Biochemist: The target is an AraC effector-binding domain-containing protein from Gammaproteobacteria.

Target sequence: MKEQILETIKAYGFAVRTNNTDEVDPANAKIGELWQGFYEQAFPKLTPDSKVYGVYTNYESDFTGDFDVIACTNALTDNTMDDLVETNIEAGKYLTFSAQGELPQAVIDLWGEVWAYFNAPDCPHTRTYTTDFELYKGETEVEIAIAIQ

Starting nanobody, numbered sequentially: EVQLVESGGGVVQPGGSLRLSCAASGFTFDFYIMSWVRQAPGKGPEWVSSIFPSTDYTLYADSVKGRFTISRDNSKNTLYLQMNSLRPEDTALYYCARDAGGGHGRAGRGSYDHSSQGTLVTVSS

The two are predicted to dock like this:
């Protein structure tokens, strides 16, 4: 993992508001359907320069409250899709974690590493809960960036 | 190889108690949200409870709040479900599952990526 300072990244995609109580229950989970919609509608319209993000933003509080999840990309050939929203990954300091392996397992394991890091009693970093994101860097590589003080 | 092996099921009268255990191996247990799921005869799977990698954050289905307690012992790689004030409608096959990210940090669908075979709990007078 490494600290990075990032500039604002503008992205376009589809959003849902959810919480971890809903997401641990498959009957109430919304993130899977969000991504299915992204893959059906937006994925065919990516460019060679497009990057795919999973953005977590508009936190009510921390991970125990409500938040927005946005399946999105920085570049599309066609912006006329229904319900397409614009979002910003906010400029600031991030702690970035990386993994390689088959998706979705690699990102699932990587989130476990993120949870373990920030829940450690001696953790030297504090999350700001502004914008956090996943960056999908191909079929087998993913990063998770967590906004920090 | 990920393995989840549950135990502790049985027959109990209404109002009774049981404690289920789930022994985990083949992965870093501390990294995962762990869940208990039940399936009553003739019904689909029903989520019961989850515990985050931190033992301080637990979630329960409304039907079991105040009666069931999920816990984990990371030093023993073991997940527990204490079931109190059992009712006939709690009769089901109970299994533990490794949660695939619980609404954070996944591309794709939320689901359990590994589960145990299940232990039967029967609540009957």
């Amino acid at each position: 993992m490494k600290e990075q300072i990032l500039e604002t990244i503008k992205a376009y995609g589809f959003a849902v508001r959810t919480n971890n109580t809903d997401e641990v229950d498959p009957a109430n989970a919304k993130i899977g359907e969000l991504w299915q919609g992204f893959y059906e509608q937006a994925f065919p319209k990516l460019t060679p320069d497009s990057k795919v993000y999973g953005v977590y933003t508009n936190y009510e509080s921390d991970f125990t409250g409500d938040f927005d999840v946005i399946a999105c990309t920085n570049a599309l050939t066609d912006n006329t899709m229904d319900d397409l929203v614009e979002t910003n990954i906010e400029a600031g300091k991030y702690l970035t974690f990386s993994a390689q392996g088959e998706l979705p397992q690699a990102v699932i394991d990587l989130w476990g590493e993120v949870w373990a890091y920030f829940n450690a009693p001696d953790c030297p970093h504090t999350r700001t809960y502004t914008t956090d994101f996943e960056l999908y860097k191909g079929e087998t590589e993913v990063e998770i960036a967590i906004a920090i003080q | 190889e990920v393995q989840l092996v549950e135990s502790g099921g049985g027959v109990v009268q209404p109002g009774g108690s049981l404690r289920l255990s789930c022994a985990a191996s083949g992965f870093t247990f501390d990294f995962y949200i762990m869940s208990w799921v039940r399936q009553a005869p003739g019904k689909g799977p029903e989520w019961v409870s989850s515990i985050f990698p931190s033992t301080d954050y637990t979630l329960y289905a409304d039907s079991v709040k105040g009666r069931f307690t999920i816990s984990r012992d990371n030093s023993k790689n073991t997940l527990y479900l204490q079931m109190n004030s059992l009712r006939p409608e709690d009769t089901a096959l109970y299994y533990c599952a490794r949660d695939a990210g619980g609404g954070h940090g996944r591309a794709g669908r939320g689901s359990y990526d590994h589960s145990s075979q299940g232990t039967l709990v029967t609540v009957s007078s």

All structures and outcomes here come from computation rather than experiment.

The binder's Leu59 rests against target Thr21 and Val24. Is L59Q beneficial, detrimental, or neutral?

Structural biologist: Strongly detrimental, by prediction. Glutamine hydrogen-bonds to Thr21 but loses Val24, suggesting that the polar bond cannot make up for the hydrophobic contact.

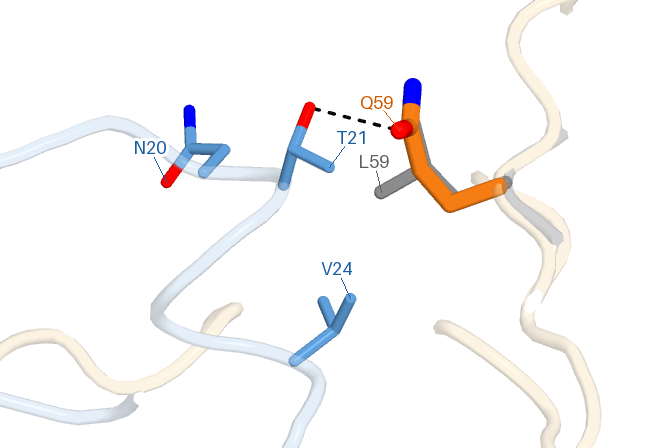
L59Q, with the old side chain gray, the new one orange, and target Asn20, Thr21 and Val24 blue. Throughout, dashed lines are the polar contacts of just the one model drawn; the text goes by what most predictions agree on, which may be fewer bonds.

Biochemist: Binder Asp99 grazes target Val24 and Ile108, while binder Tyr112 lies against target Pro26. Would D99A with Y112I be an upgrade?

Structural biologist: No, a predicted downgrade. Neither new residue holds a contact with the target. Losing the aromatic ring against proline may matter, but this variant cannot separate the two replacements.

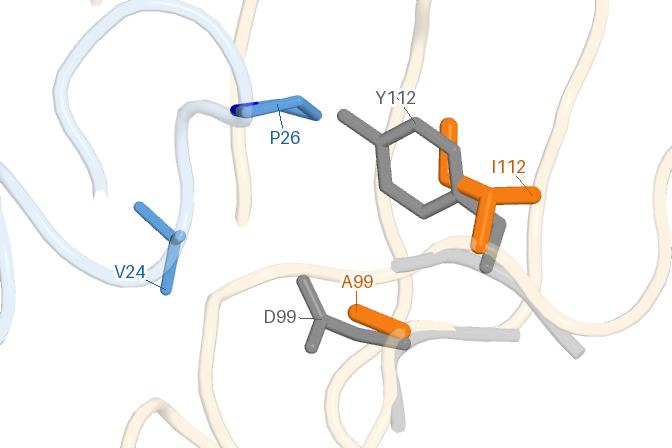
Y112I and D99A, with target Val24 and Pro26.

Biochemist: Binder Asp113 only brushes target Gln105. How does D113F alter the interaction?

Structural biologist: The modelled interaction is greatly diminished. The binder can no longer be placed reliably, and that faint original contact does not explain why.

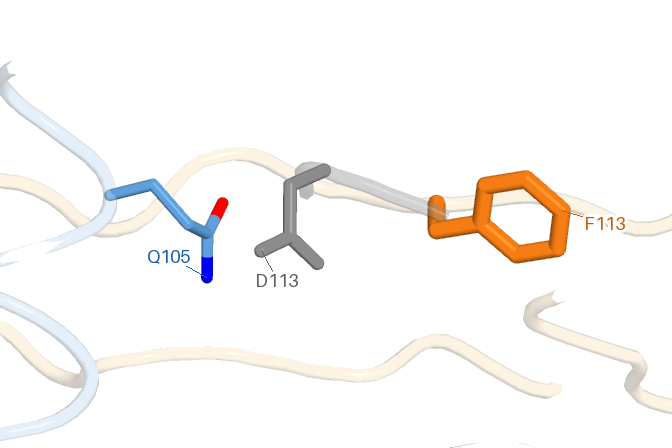
D113F laid onto the earlier design's pose, with target Gln105.

Biochemist: Binder Gly108 skims target Gly32 and Trp35. What is expected of G108S relative to the parent sequence?

Structural biologist: Predicted binding improves, so G108S is carried forward. Serine makes no persistent target contact, leaving the cause unclear. It might restrain the loop, being less flexible than glycine.

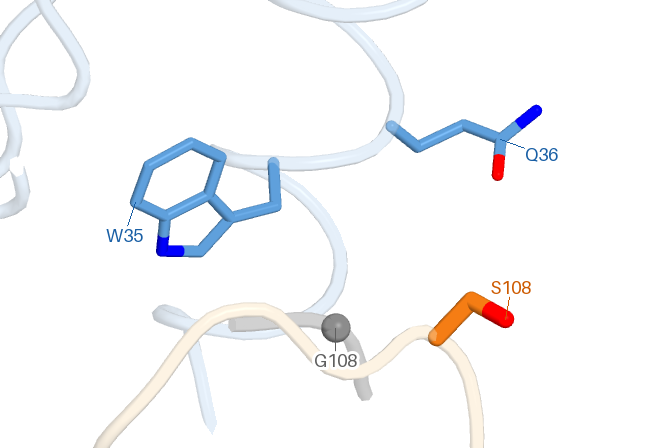
G108S, with target Trp35 and Gln36.

Biochemist: Binder Ser50 touches target Val24, and the backbone of binder Gly105 hydrogen-bonds to target Tyr56 and Glu134. Which label fits S50T with G105K?

Structural biologist: Detrimental, by a wide computed margin. Threonine keeps the Val24 contact, but lysine loses both backbone bonds and merely grazes target Trp35. Binder Leu59 also loses target Thr21, and binder His104 loses target Tyr56 and Trp111. The long lysine may displace the loop, though S50T could contribute.

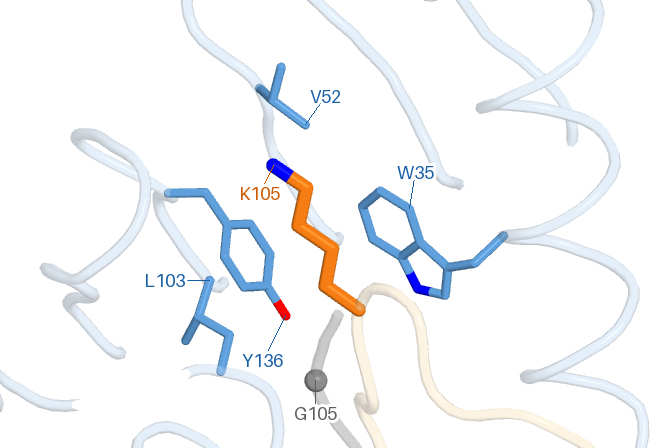
G105K, with the old binder laid onto the new pose, and target Trp35, Val52, Leu103 and Tyr136.

Biochemist: Suppose someone swaps in L59R, where the binder's leucine meets target Thr21 and Val24. Is that an upgrade?

Structural biologist: No, a large downgrade in predicted binding. Like glutamine, arginine hydrogen-bonds to Thr21 and gives up Val24. Both results suggest that this spot needs a nonpolar side chain covering the valine.

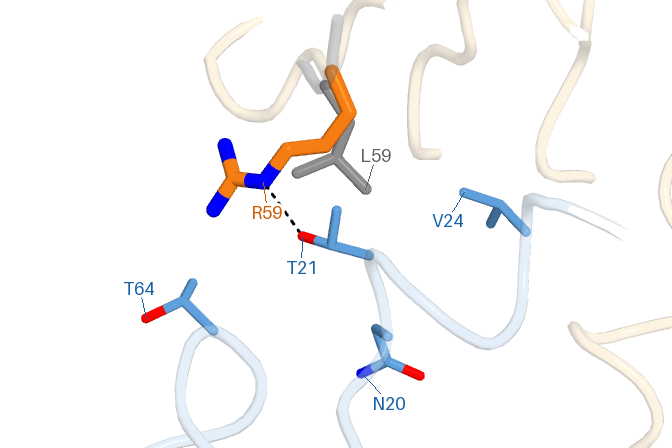
L59R, with target Asn20, Thr21, Val24 and Thr64.

Biochemist: Binder Pro53 sits against target Trp115. What does P53G do to the interaction?

Structural biologist: It leaves the computed interaction essentially unaltered, and the parent sequence keeps proline. Glycine has no lasting target contact, so the proline's contact seems to contribute little.

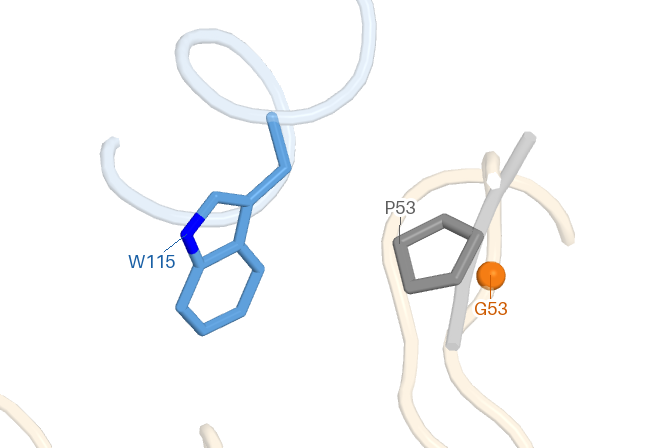
P53G, with target Trp115.

Biochemist: Binder Phe31 covers target Gly112, Glu113 and Ala116, and binder Thr55 touches target Asn119. How should F31R with T55S compare with the parent sequence?

Structural biologist: Binding is expected to improve, and both are kept. Arginine lies against Glu113, while serine has no consistent target contact. A positive charge plausibly suits that acidic residue, but neither replacement can be credited alone.

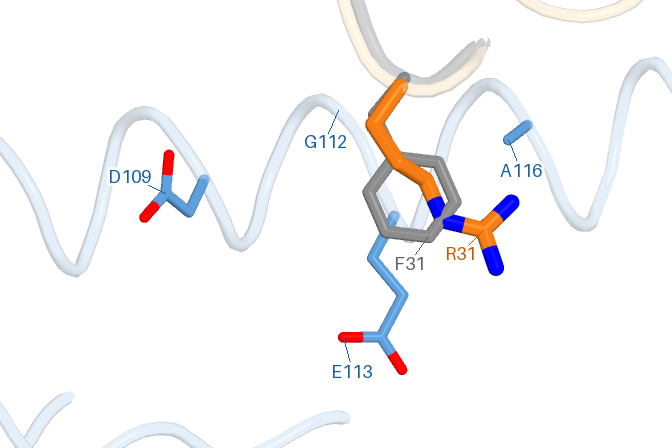
F31R, with target Asp109, Gly112, Glu113 and Ala116.

Biochemist: Binder Phe52 nestles among target Asn20, Phe63 and Trp115, and binder Ala100 just reaches target Ile108. Choose a label for F52L with A100V.

Structural biologist: Severely detrimental in the prediction, with no dependable bound arrangement. Leucine may fit poorly where a ring meets two aromatic partners, or valine may crowd its loop. Their effects cannot be told apart.

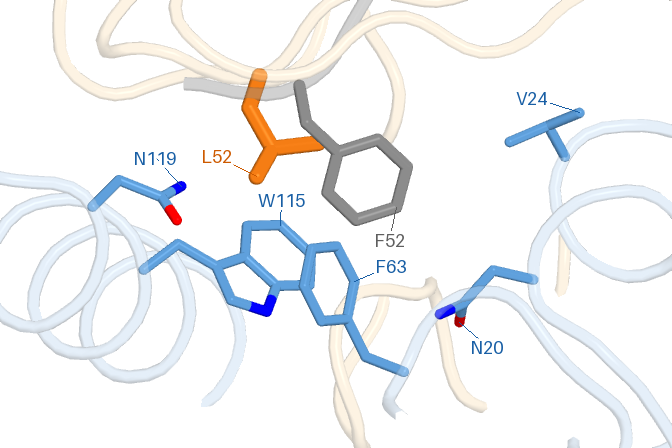
F52L, with target Asn20, Val24, Phe63, Trp115 and Asn119.

Biochemist: Binder Tyr112 now hydrogen-bonds to the backbone of target Val24 as well as touching Pro26. Would Y112I alone be an upgrade?

Structural biologist: No, a computed downgrade even without D99A. Isoleucine keeps neither contact, probably because it lacks both the hydroxyl for the bond and the flat ring that suits proline.

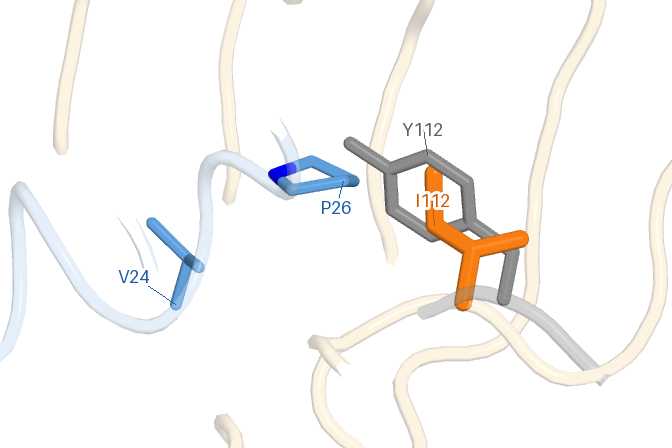
Y112I, with target Val24 and Pro26.

Biochemist: Binder Gly105 bonds through its backbone to target Tyr56 and Glu134. How does G105Y alter the interaction?

Structural biologist: The predicted interaction is diminished. Tyrosine settles against target Trp35, but both bonds disappear. Binder Arg106 also loses its backbone bond to target Tyr136, and binder Pro53 leaves target Ala116. Together with the lysine variant, this suggests that a large side chain keeps the backbone from its partners.

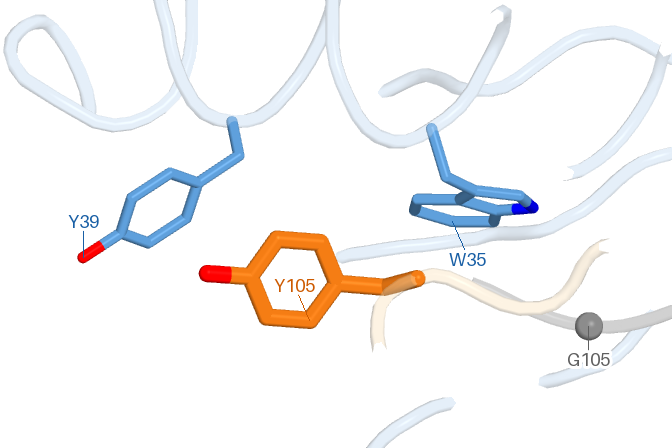
G105Y, with the old binder laid onto the new pose, and target Trp35 and Tyr39.

Biochemist: Binder Gly103 lightly contacts target Glu23 and Ile31. What is the expected outcome of G103L?

Structural biologist: Binding is expected to be badly impaired relative to the parent sequence. Leucine meets target Tyr56, Trp111 and Trp115, and its backbone bonds to Tyr56. However, binder His104 loses Trp115 and binder Pro53 loses target Ala116. The leucine may be competing for space that the histidine fills better.

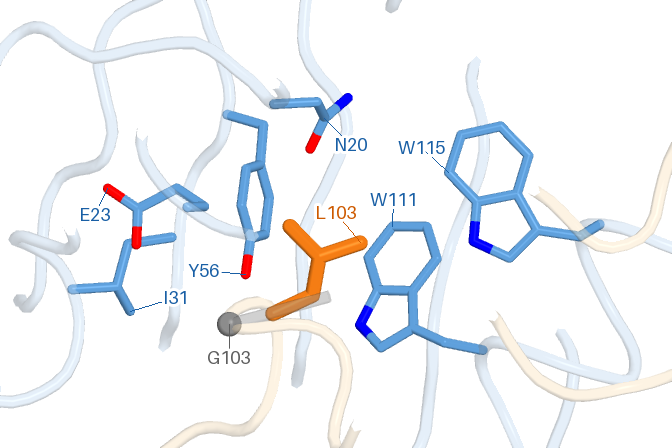
G103L, with target Asn20, Glu23, Ile31, Tyr56, Trp111 and Trp115.

Biochemist: Binder Arg109 has a glancing contact with target Gly32. Is R109N beneficial, detrimental, or neutral?

Structural biologist: About neutral, as modelled, so arginine stays. Asparagine finds no regular partner on the target, consistent with a peripheral position.

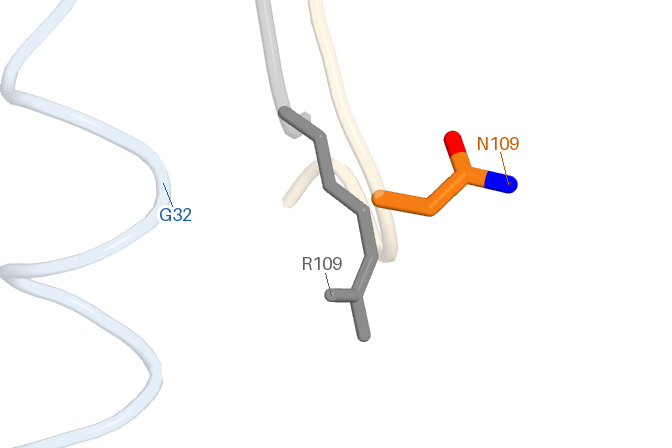
R109N, with target Gly32.

Biochemist: Binder Ser54 brushes target Asn119 and Ala120. Would swapping in S54D be an upgrade?

Structural biologist: No, a downgrade is predicted. Aspartate rests against Asn119, but neighbouring binder Pro53 loses target Ala116. The charged group may shift the loop without gaining a positive partner.

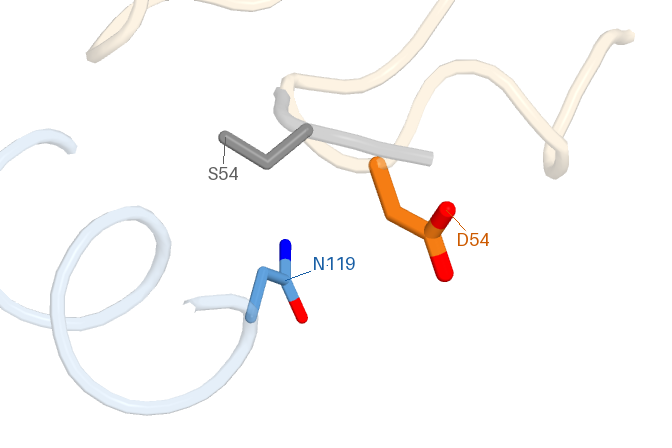
S54D, with the old binder laid onto the new pose, and target Asn119.

Biochemist: Binder Ala107 grazes target Pro104. State how A107G alters the interaction.

Structural biologist: The computed interaction is enhanced, and A107G joins the parent sequence. Glycine still only skims Pro104, but binder Ser108 now sits against target Ile108. Extra backbone freedom may let that neighbour settle onto the target.

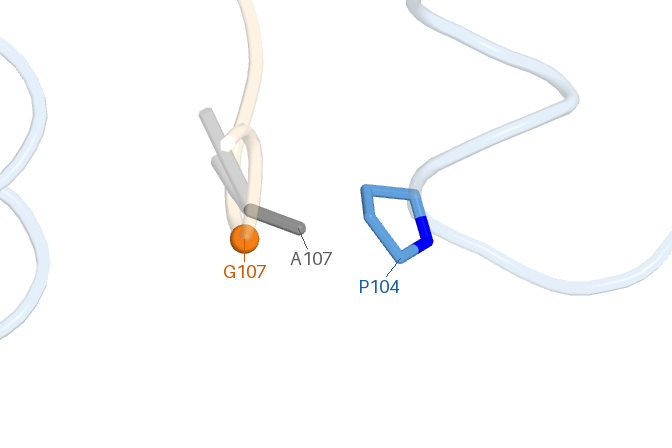
A107G, with target Pro104.

Biochemist: Which design comes out best overall?

Structural biologist: The one carrying F31R, T55S, A107G and G108S. Its predicted binding is far better than the starting nanobody's, and its interface is modelled with confidence.

Its sequence: EVQLVESGGGVVQPGGSLRLSCAASGFTFDRYIMSWVRQAPGKGPEWVSSIFPSSDYTLYADSVKGRFTISRDNSKNTLYLQMNSLRPEDTALYYCARDAGGGHGRGSRGSYDHSSQGTLVTVSS

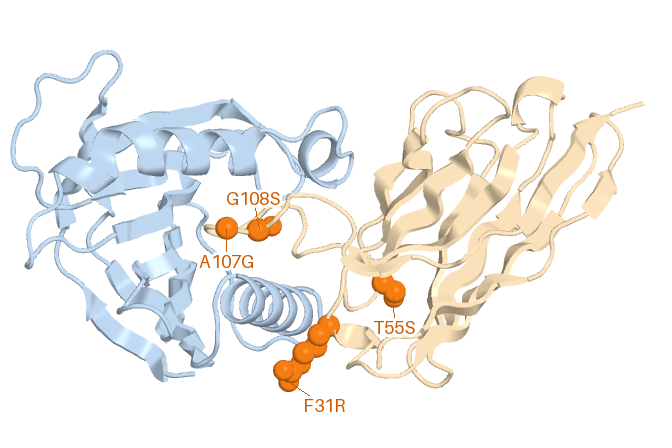
The whole final complex, with the target pale blue, the binder pale orange, and side chains that differ from the start as orange spheres.

Biochemist: What does this target want from a binder?

Structural biologist: The predictions favor hydrophobic and aromatic cover around target Val24. Binder Leu59 spans target Asn20, Thr21 and Val24, while binder Tyr112 offers a ring to target Pro26 and a hydrogen bond to the Val24 backbone. Binder Phe52, against target Phe63 and Trp115, probably should stay aromatic, although that evidence comes from a paired replacement.

In the binder's long loop, they favor glycine at 103, 105 and 107, and serine at 108. With these small residues, binder His104 lies among target Tyr56, Trp111 and Trp115, and the backbone of binder Gly105 and Arg106 bonds to target Tyr56, Glu134 and Tyr136. Binder Arg31, beside target Glu113, is favored in combination with binder Ser55.

They argue against long polar side chains at binder position 59, bulk at 103 or 105, aspartate at 54, isoleucine at 112 and phenylalanine at 113. On this surface, a new contact tends not to improve predicted binding when it costs established ones.